# Exploring substitutions in a minibinder for ferrochelatase

The target, a ferrochelatase from Micrococcales (possibly a single domain): MSDTTSDPQILVRGATPAAASGPEHVEVPVAYDAILLAGFGGPEGQDDVIPFLRNVTRGRGIPEERLEEVAHHYRHFGGVSPINAQNRALKAAMEAELARRGIDLPVLWGNRNWAPYLTEAVTEAQERGFSNLIAIATSAYSSFSSCRQYREDFAAALDATGLEGRLRIDKVRQFFDHPAS

The starting 70-residue minibinder: MKPFDKFVEKVKKKASPKEIKDALKRVLDEGDEEDLDLVDAPLQDYLVKIEDPQLREDLKRMMSDFHRRR

Structure prediction before any mutation:
């Protein structure tokens, strides 16, 4: 890993440039306070399965009986998604590499559909006094989530925590290919 | 029985790679949109559990092609 926070080729604007940063198309580099790993989330045990499926399908009107049928199959195979364990390991590996390089850049982690939720990650950022986050989508199993969906998730989390306009979240372009893309 | 349920049964019975791939194709081609939203995450987690590396990669490619078309 050769990337540093000072490498200008890594500076990626995930959102439209803010009006406060000026009218020109030239981006001013932003000093980030922390990395935000944004994940899909997944169940970590048998009791998580139904609540997780409800989160994934909120607003879809899926009958409870169908949720239970799918959950039955999921639980039979253990009721555990590898996604949270993988994201936890990624967070730890990133922290270790940043520390090895002498870079003081905390790594936060939040998910759309299961704990730790994005609202919790954003709340942690506020509590630690962070103002600028750089987000990386962890995309292994979130192939149906677009860049727009992640931006909407960040906006919703900022709104729910009262941090819109006070905490900036920029997203790295997804150059980490989905294994199936 | 919906296509996803049939796919799971084929995997549990260790059906042939062709049968399992055909079953996944039916999930992706014949499933209604709301059911596909429900089963997408479980489906990807089941694929991780496929022991045959070639089959696992073939199924992952099928998922990728499906998501690219949406």
């Amino acid at each position: 890993m050769s990337d540093t926070t000072s490498d200008p080729q890594i500076l990626v604007r995930g959102a439209t440039p803010a009006a406060a940063s000026g009218p020109e198309h030239v981006e001013v580099p932003v000093a980030y306070d922390a990395i935000l790993l944004a994940g899909f989330g997944g169940p970590e045990g048998q009791d998580d399965v139904i609540p997780f499926l409800r989160n994934v399908t909120r607003g879809r009107g899926i009958p409870e009986e169908r949720l239970e049928e799918v959950a039955h199959h999921y639980r039979h195979f253990g009721g555990v998604s590898p996604i949270n364990a993988q994201n936890r390991a990624l967070k730890a590996a990133m922290e270790a590499e940043l520390a090895r390089r002498g870079i003081d850049l905390p790594v936060l982690w939040g998910n759309r559909n299961w704990a730790p939720y994005l609202t919790e990650a954003v709340t942690e950022a506020q509590e630690r006094g962070f103002s600028n986050l750089i987000a990386i989508a962890t995309s292994a199993y979130s192939s149906f989530s677009s860049c727009r969906q992640y931006r909407e998730d960040f906006a919703a989390a900022l709104d729910a925590t009262g941090l819109e306009g006070r905490l900036r979240i920029d997203k790295v372009r997804q150059f980490f290919d989905h294994p199936a893309s | 029985m919906k296509p996803f349920d049939k796919f799971v049964e084929k995997v549990k019975k260790k059906a042939s790679p062709k049968e399992i791939k055909d079953a996944l194709k039916r999930v992706l081609d014949e499933g209604d949109e709301e059911d596909l939203d429900l089963v997408d995450a479980p489906l990807q987690d089941y694929l991780v559990k496929i022991e045959d590396p070639q089959l696992r990669e073939d199924l992952k490619r099928m998922m990728s092609d499906f998501h690219r078309r949406r």

The target site combines helical surfaces carrying Phe52, Val56, Arg60, Arg66, Val70, His73, Tyr74 and Phe77 with loops around Phe40, Ser81 and Tyr141. The binder meets it mainly through helix 3, supported by helix 1.

All structures and binding effects here are computed rather than measured, and may be mistaken. Each candidate is made from, and compared with, the best design so far, called the template.

## Q44L/D45K/M63I

Q: On binder helix 3, Gln44 touches target Tyr141, and Asp45 hydrogen-bonds to target Tyr74 and Ser81. Met63, on helix 4, has no stable contact. Is a colleague right that Q44L/D45K/M63I weakens binding?

A: Yes, predicted binding is far weaker, and no reliable pose emerges. Reversing the charge at position 45 may disrupt its hydrogen bonds, but the substitutions cannot be separated.

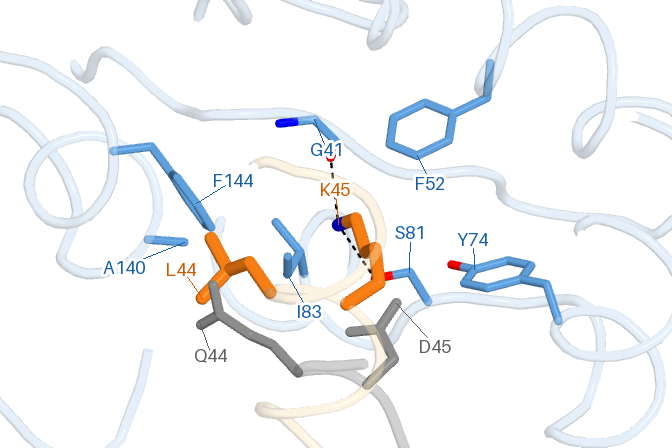
D45K and Q44L near target Tyr74, Ser81 and Ala140, with old side chains gray, new ones orange and target residues blue. Dashes in these pictures mark polar contacts in a single prediction; the description keeps to bonds found in a majority of the models.

## E34Y/V48L/K60T

Q: On binder helix 3, Glu34 grazes target Arg60 and Ile62, and Val48 touches target Pro82. Binder Lys60 has no regular partner. How does E34Y/V48L/K60T compare?

A: It falls short in predicted affinity. Tyr34 rests against target Arg60 and Ile62, and Leu48 reaches target Gln86, but the binder shifts. Lost packing elsewhere may outweigh these gains.

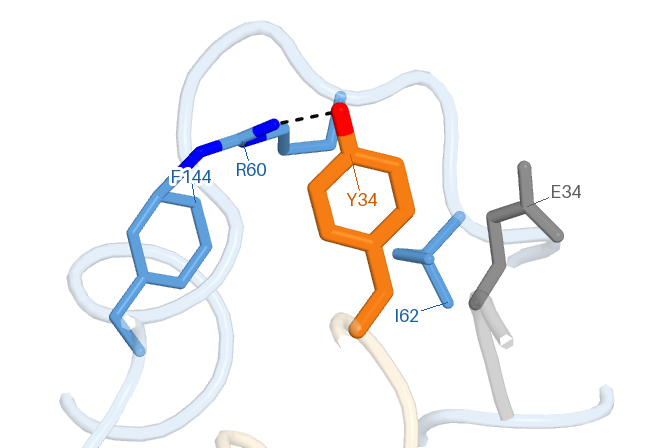
E34Y beside target Arg60 and Ile62.

## E9D

Q: Glu9, on binder helix 1, brushes target His73. Which way does E9D push binding?

A: Predicted binding stays about level, and the template is kept. The shorter aspartate has no lasting contact, suggesting that the original touch matters little.

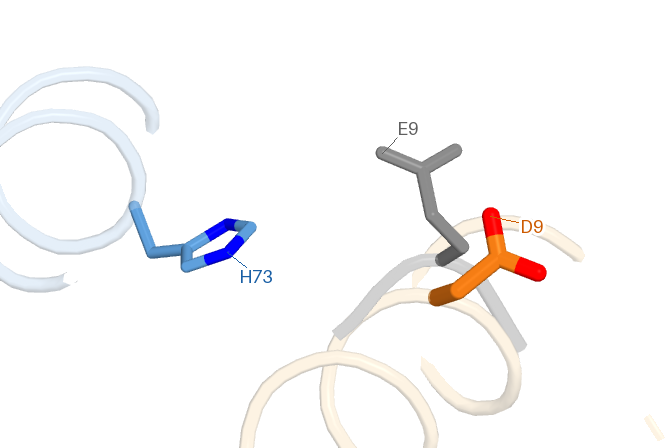
E9D near target His73.

## L38Q

Q: Leu38, on binder helix 3, nestles among target residues including Leu53, Ile62, Leu67 and Val70. Does L38Q bind more poorly?

A: Yes, much more poorly in the prediction, with no dependable pose. This greasy patch probably cannot satisfy a buried amide's need for hydrogen bonds.

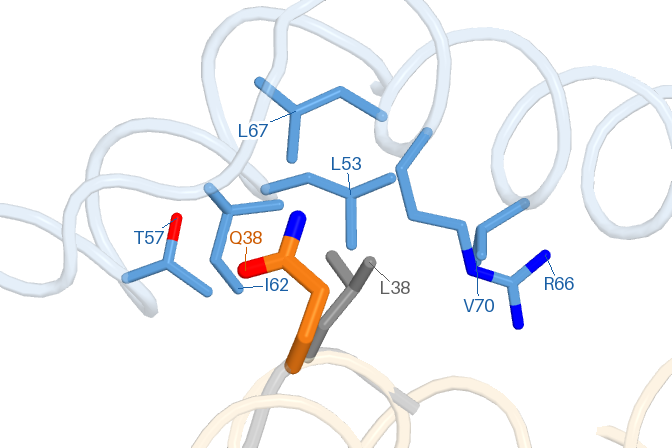
L38Q overlaid on the template's pose, among target Leu53, Ile62, Leu67 and Val70.

## F4V/V39W/Y46W

Q: Binder Phe4 and Val39 touch target Val70, while binder Tyr46 meets target Phe77 and hydrogen-bonds to the His73 backbone. How does F4V/V39W/Y46W measure up?

A: Its computed affinity is far below the template's. Val4 loses contact, Trp46 lacks the hydrogen bond, and the binder moves. The bulky tryptophans may fit poorly, though trimming Phe4 could also contribute.

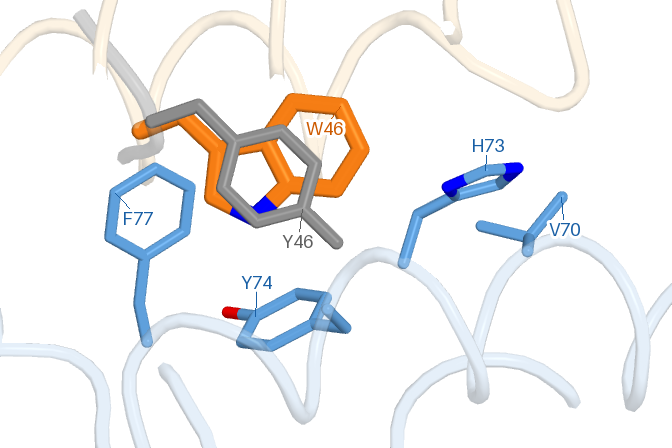
Y46W near target His73, Tyr74 and Phe77.

## V39Y

Q: Val39, on binder helix 3, leans on target Val70. Where does V39Y alone send binding?

A: Sharply downward, by prediction. Tyr39 still touches Val70, but the binder shifts and its Asp5 loses a salt bridge to target Arg66. Together with the tryptophan candidate, this suggests limited room at position 39.

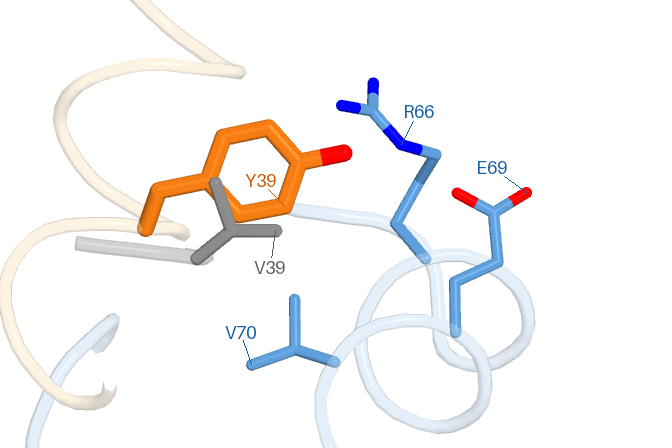
V39Y beside target Arg66, Glu69 and Val70.

## V48P

Q: Val48, late in binder helix 3, contacts target Pro82. Is V48P a weaker binder?

A: No, it is predicted to bind more strongly and becomes the template. Pro48 makes no persistent contact, but binder Asp45 gains a hydrogen bond to target Tyr141. Proline may reshape the helix end, repositioning its neighbors.

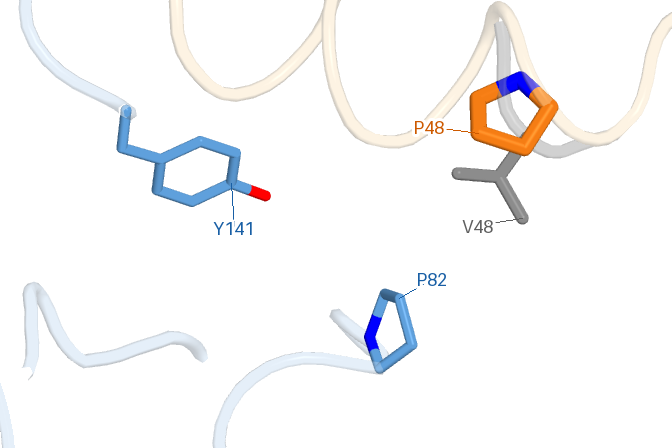
V48P with target Pro82 and Tyr141.

## D45N

Q: Binder Asp45 now hydrogen-bonds to target Tyr74, Ser81 and Tyr141. How does D45N compare?

A: It falls far short in modelled affinity. Asn45 keeps only the Tyr74 bond, and the pose changes. In this template, a carboxylate seems better suited to the surrounding hydroxyls than an amide.

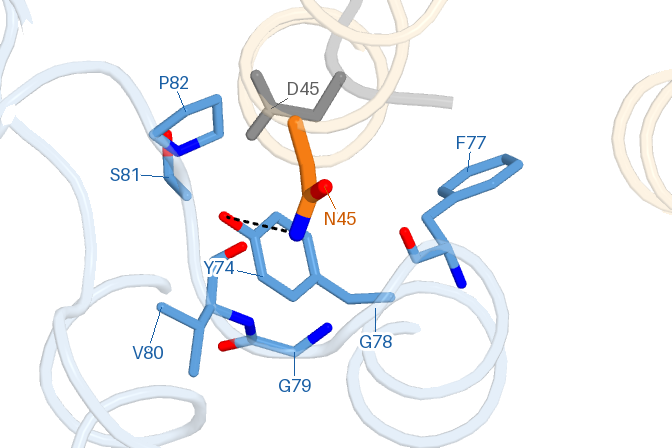
D45N near target Tyr74 and Ser81.

## E34Q/D45L/E57S

Q: Binder Glu34 touches target Arg60, while binder Asp45 holds its hydrogen-bond network and Glu57, on helix 4, lacks a partner. Which way does E34Q/D45L/E57S move binding?

A: Steeply down, in the prediction. The binder shifts, with Gln34 against target Ile62 and Pro63, and Leu45 against target Tyr74 and Phe77. Leucine's side chain cannot hydrogen-bond, a plausible cause that this combination does not isolate.

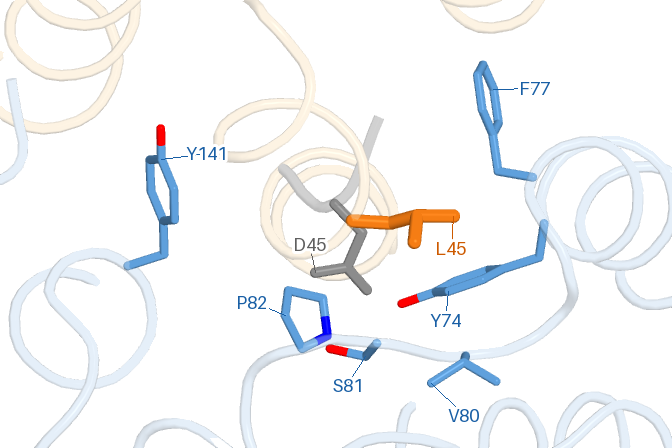
D45L among target Tyr74, Phe77 and Ser81.

## P42F

Q: Pro42, midway along binder helix 3, touches target Leu53 and Tyr74. Does P42F reduce affinity?

A: No, predicted affinity rises, and P42F joins the template. The binder resettles, with Phe42 and Val11 against target Phe77 and Lys12 hydrogen-bonded to target His73. Aromatic packing may help, as may removing a mid-helix proline.

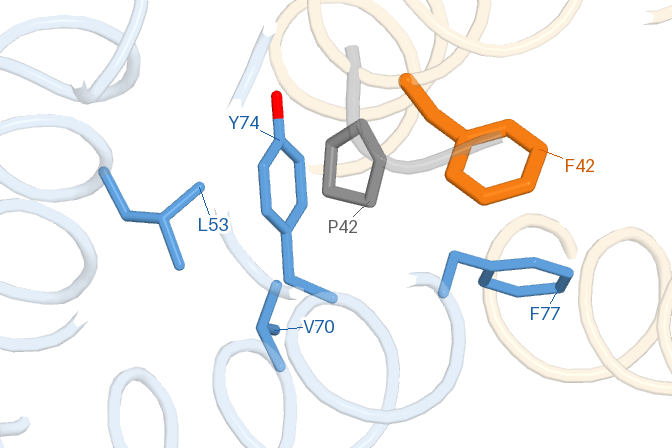
P42F with target Leu53, Tyr74 and Phe77.

## E9L

Q: Binder Glu9 still only skims target His73. How does E9L fare against the template?

A: Its predicted binding is weaker. Leu9 finds no stable partner, and the shifted binder loses hydrogen bonds to target His73, Ala140 and Tyr141. The local contacts do not explain that movement.

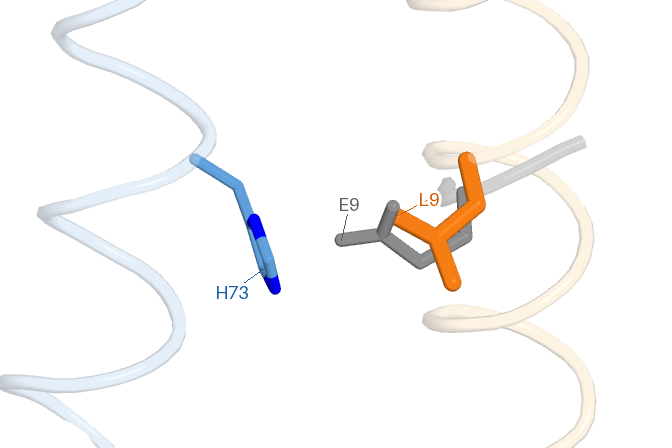
E9L near target His73.

## A41E

Q: Ala41, on binder helix 3, sits against target Phe40, Phe52 and Val56. In which direction does A41E push binding?

A: Far downward, as modelled. Glu41 still touches Phe52 and Val56, probably forcing a larger, charged group into a snug hydrophobic space.

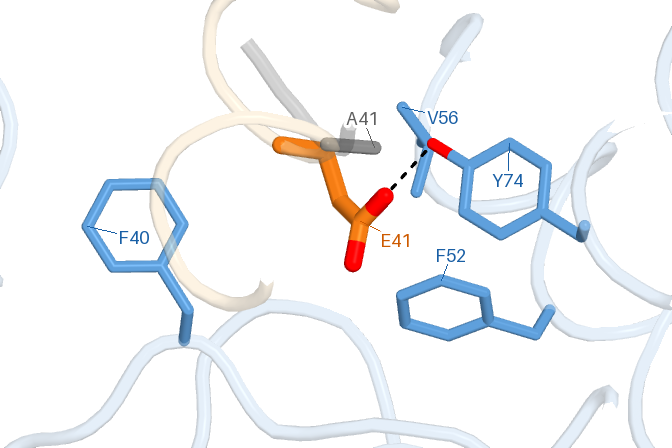
A41E among target Phe40, Phe52 and Val56.

## R68F

Q: Arg68, on binder helix 4, just reaches target Ser145. Is it true that R68F binds less well?

A: No, predicted binding is comparable, and the template stands. Phe68 meets target Phe144, but this peripheral contact apparently adds little.

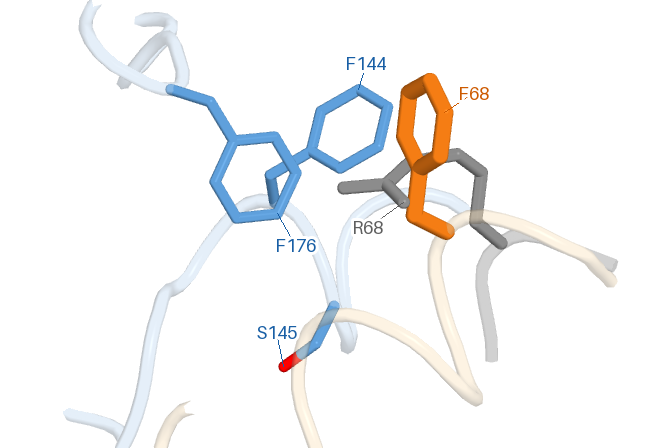
R68F near target Phe144 and Ser145.

## D40L

Q: Asp40, on binder helix 3, touches target Phe40 and hydrogen-bonds to target Tyr141. How does D40L compare?

A: It trails in computed affinity. Leu40 lies against target Phe40 and Phe144 but gives up the hydrogen bond, which the extra packing seemingly cannot replace.

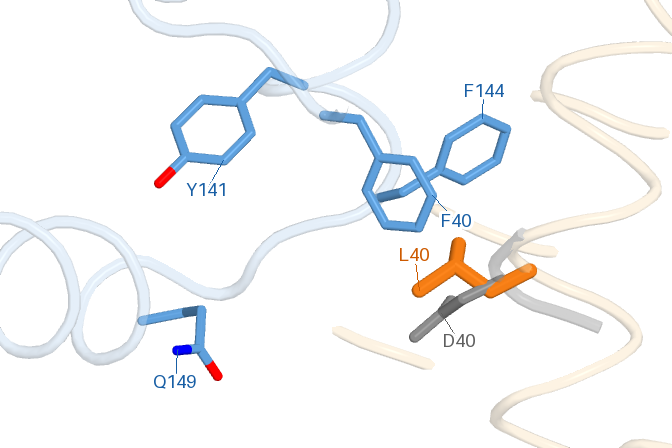
D40L beside target Phe40, Tyr141 and Phe144.

## D5L

Q: Asp5, on binder helix 1, forms a salt bridge with target Arg66 and a hydrogen bond with target His73. Where does D5L take binding?

A: Downward, by prediction. Leu5 touches target Glu69 and His73, but losing the polar interactions likely costs more than that packing returns.

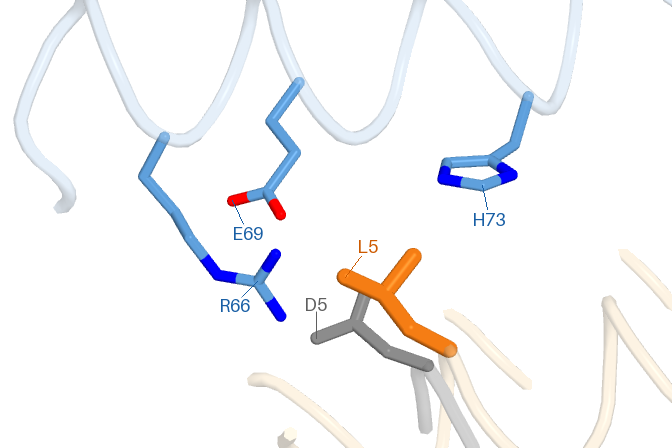
D5L with target Arg66, Glu69 and His73.

## D40E/F42W/D45E

Q: Binder Asp40 bonds to target Tyr141, binder Phe42 touches target Phe77, and binder Asp45 bonds to target Tyr74 and Ser81. Does D40E/F42W/D45E weaken binding?

A: Yes, the prediction is weaker. Trp42 contacts target Tyr74 and Phe77, Glu40 lacks the Tyr141 bond, and Glu45 bonds instead to the target backbone at Gly79 and Val80. The pose shifts, perhaps because all these side chains grow together.

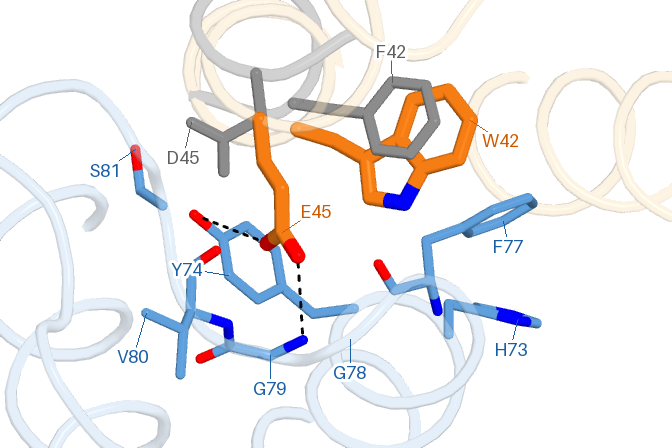
D45E and F42W near target Tyr74, Phe77, Gly79 and Val80.

## D37L/D45N/P53A

Q: Asp37, on binder helix 3, touches target Val56 and pairs with target Arg60. Binder Asp45 bonds to target Tyr74 and Ser81, while binder Pro53 has no consistent contact. How does D37L/D45N/P53A compare?

A: It outperforms the template in predicted affinity and replaces it. Leu37 lies across target Val56, Thr57 and Arg60, while Asn45 touches target Phe52 and hydrogen-bonds to target Ser81. D45N alone is strongly disfavored on an earlier template, so its effect may depend on the pose, or Leu37 may offset its cost. No single substitution can be credited.

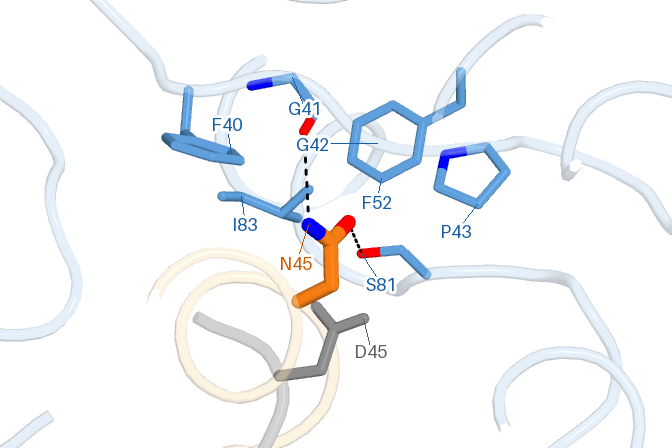
D45N near target Phe40, Phe52 and Ser81.

## The final design: D37L/P42F/D45N/V48P/P53A

The best design, predicted to bind far more strongly than the start: MKPFDKFVEKVKKKASPKEIKDALKRVLDEGDEEDLLLVDAFLQNYLPKIEDAQLREDLKRMMSDFHRRR

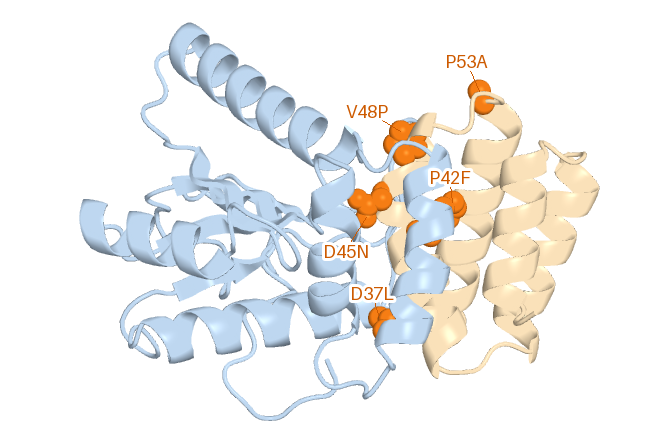
The final complex, with the target pale blue, the binder pale orange and substituted side chains as orange spheres.

## What this target wants

The predictions favor a hydrophobic face on binder helix 3: leucine at 38 against target Val70, compact valine at 39, alanine at 41 against target Phe40 and Val56, and phenylalanine at 42 against target Tyr74 and Phe77. Proline is favored at 48. Leucine at 37 also fits, though it is tested only in combination.

Around that face, they favor short polar side chains: aspartate at 5 for target Arg66 and His73, aspartate at 40 for target Tyr141, and aspartate or, depending on context, asparagine at 45 for target Ser81.

They disfavor a polar group at 38, large aromatics at 39, a bulky charged residue at 41, and trading hydrogen bonds for leucine packing at 5 or 40.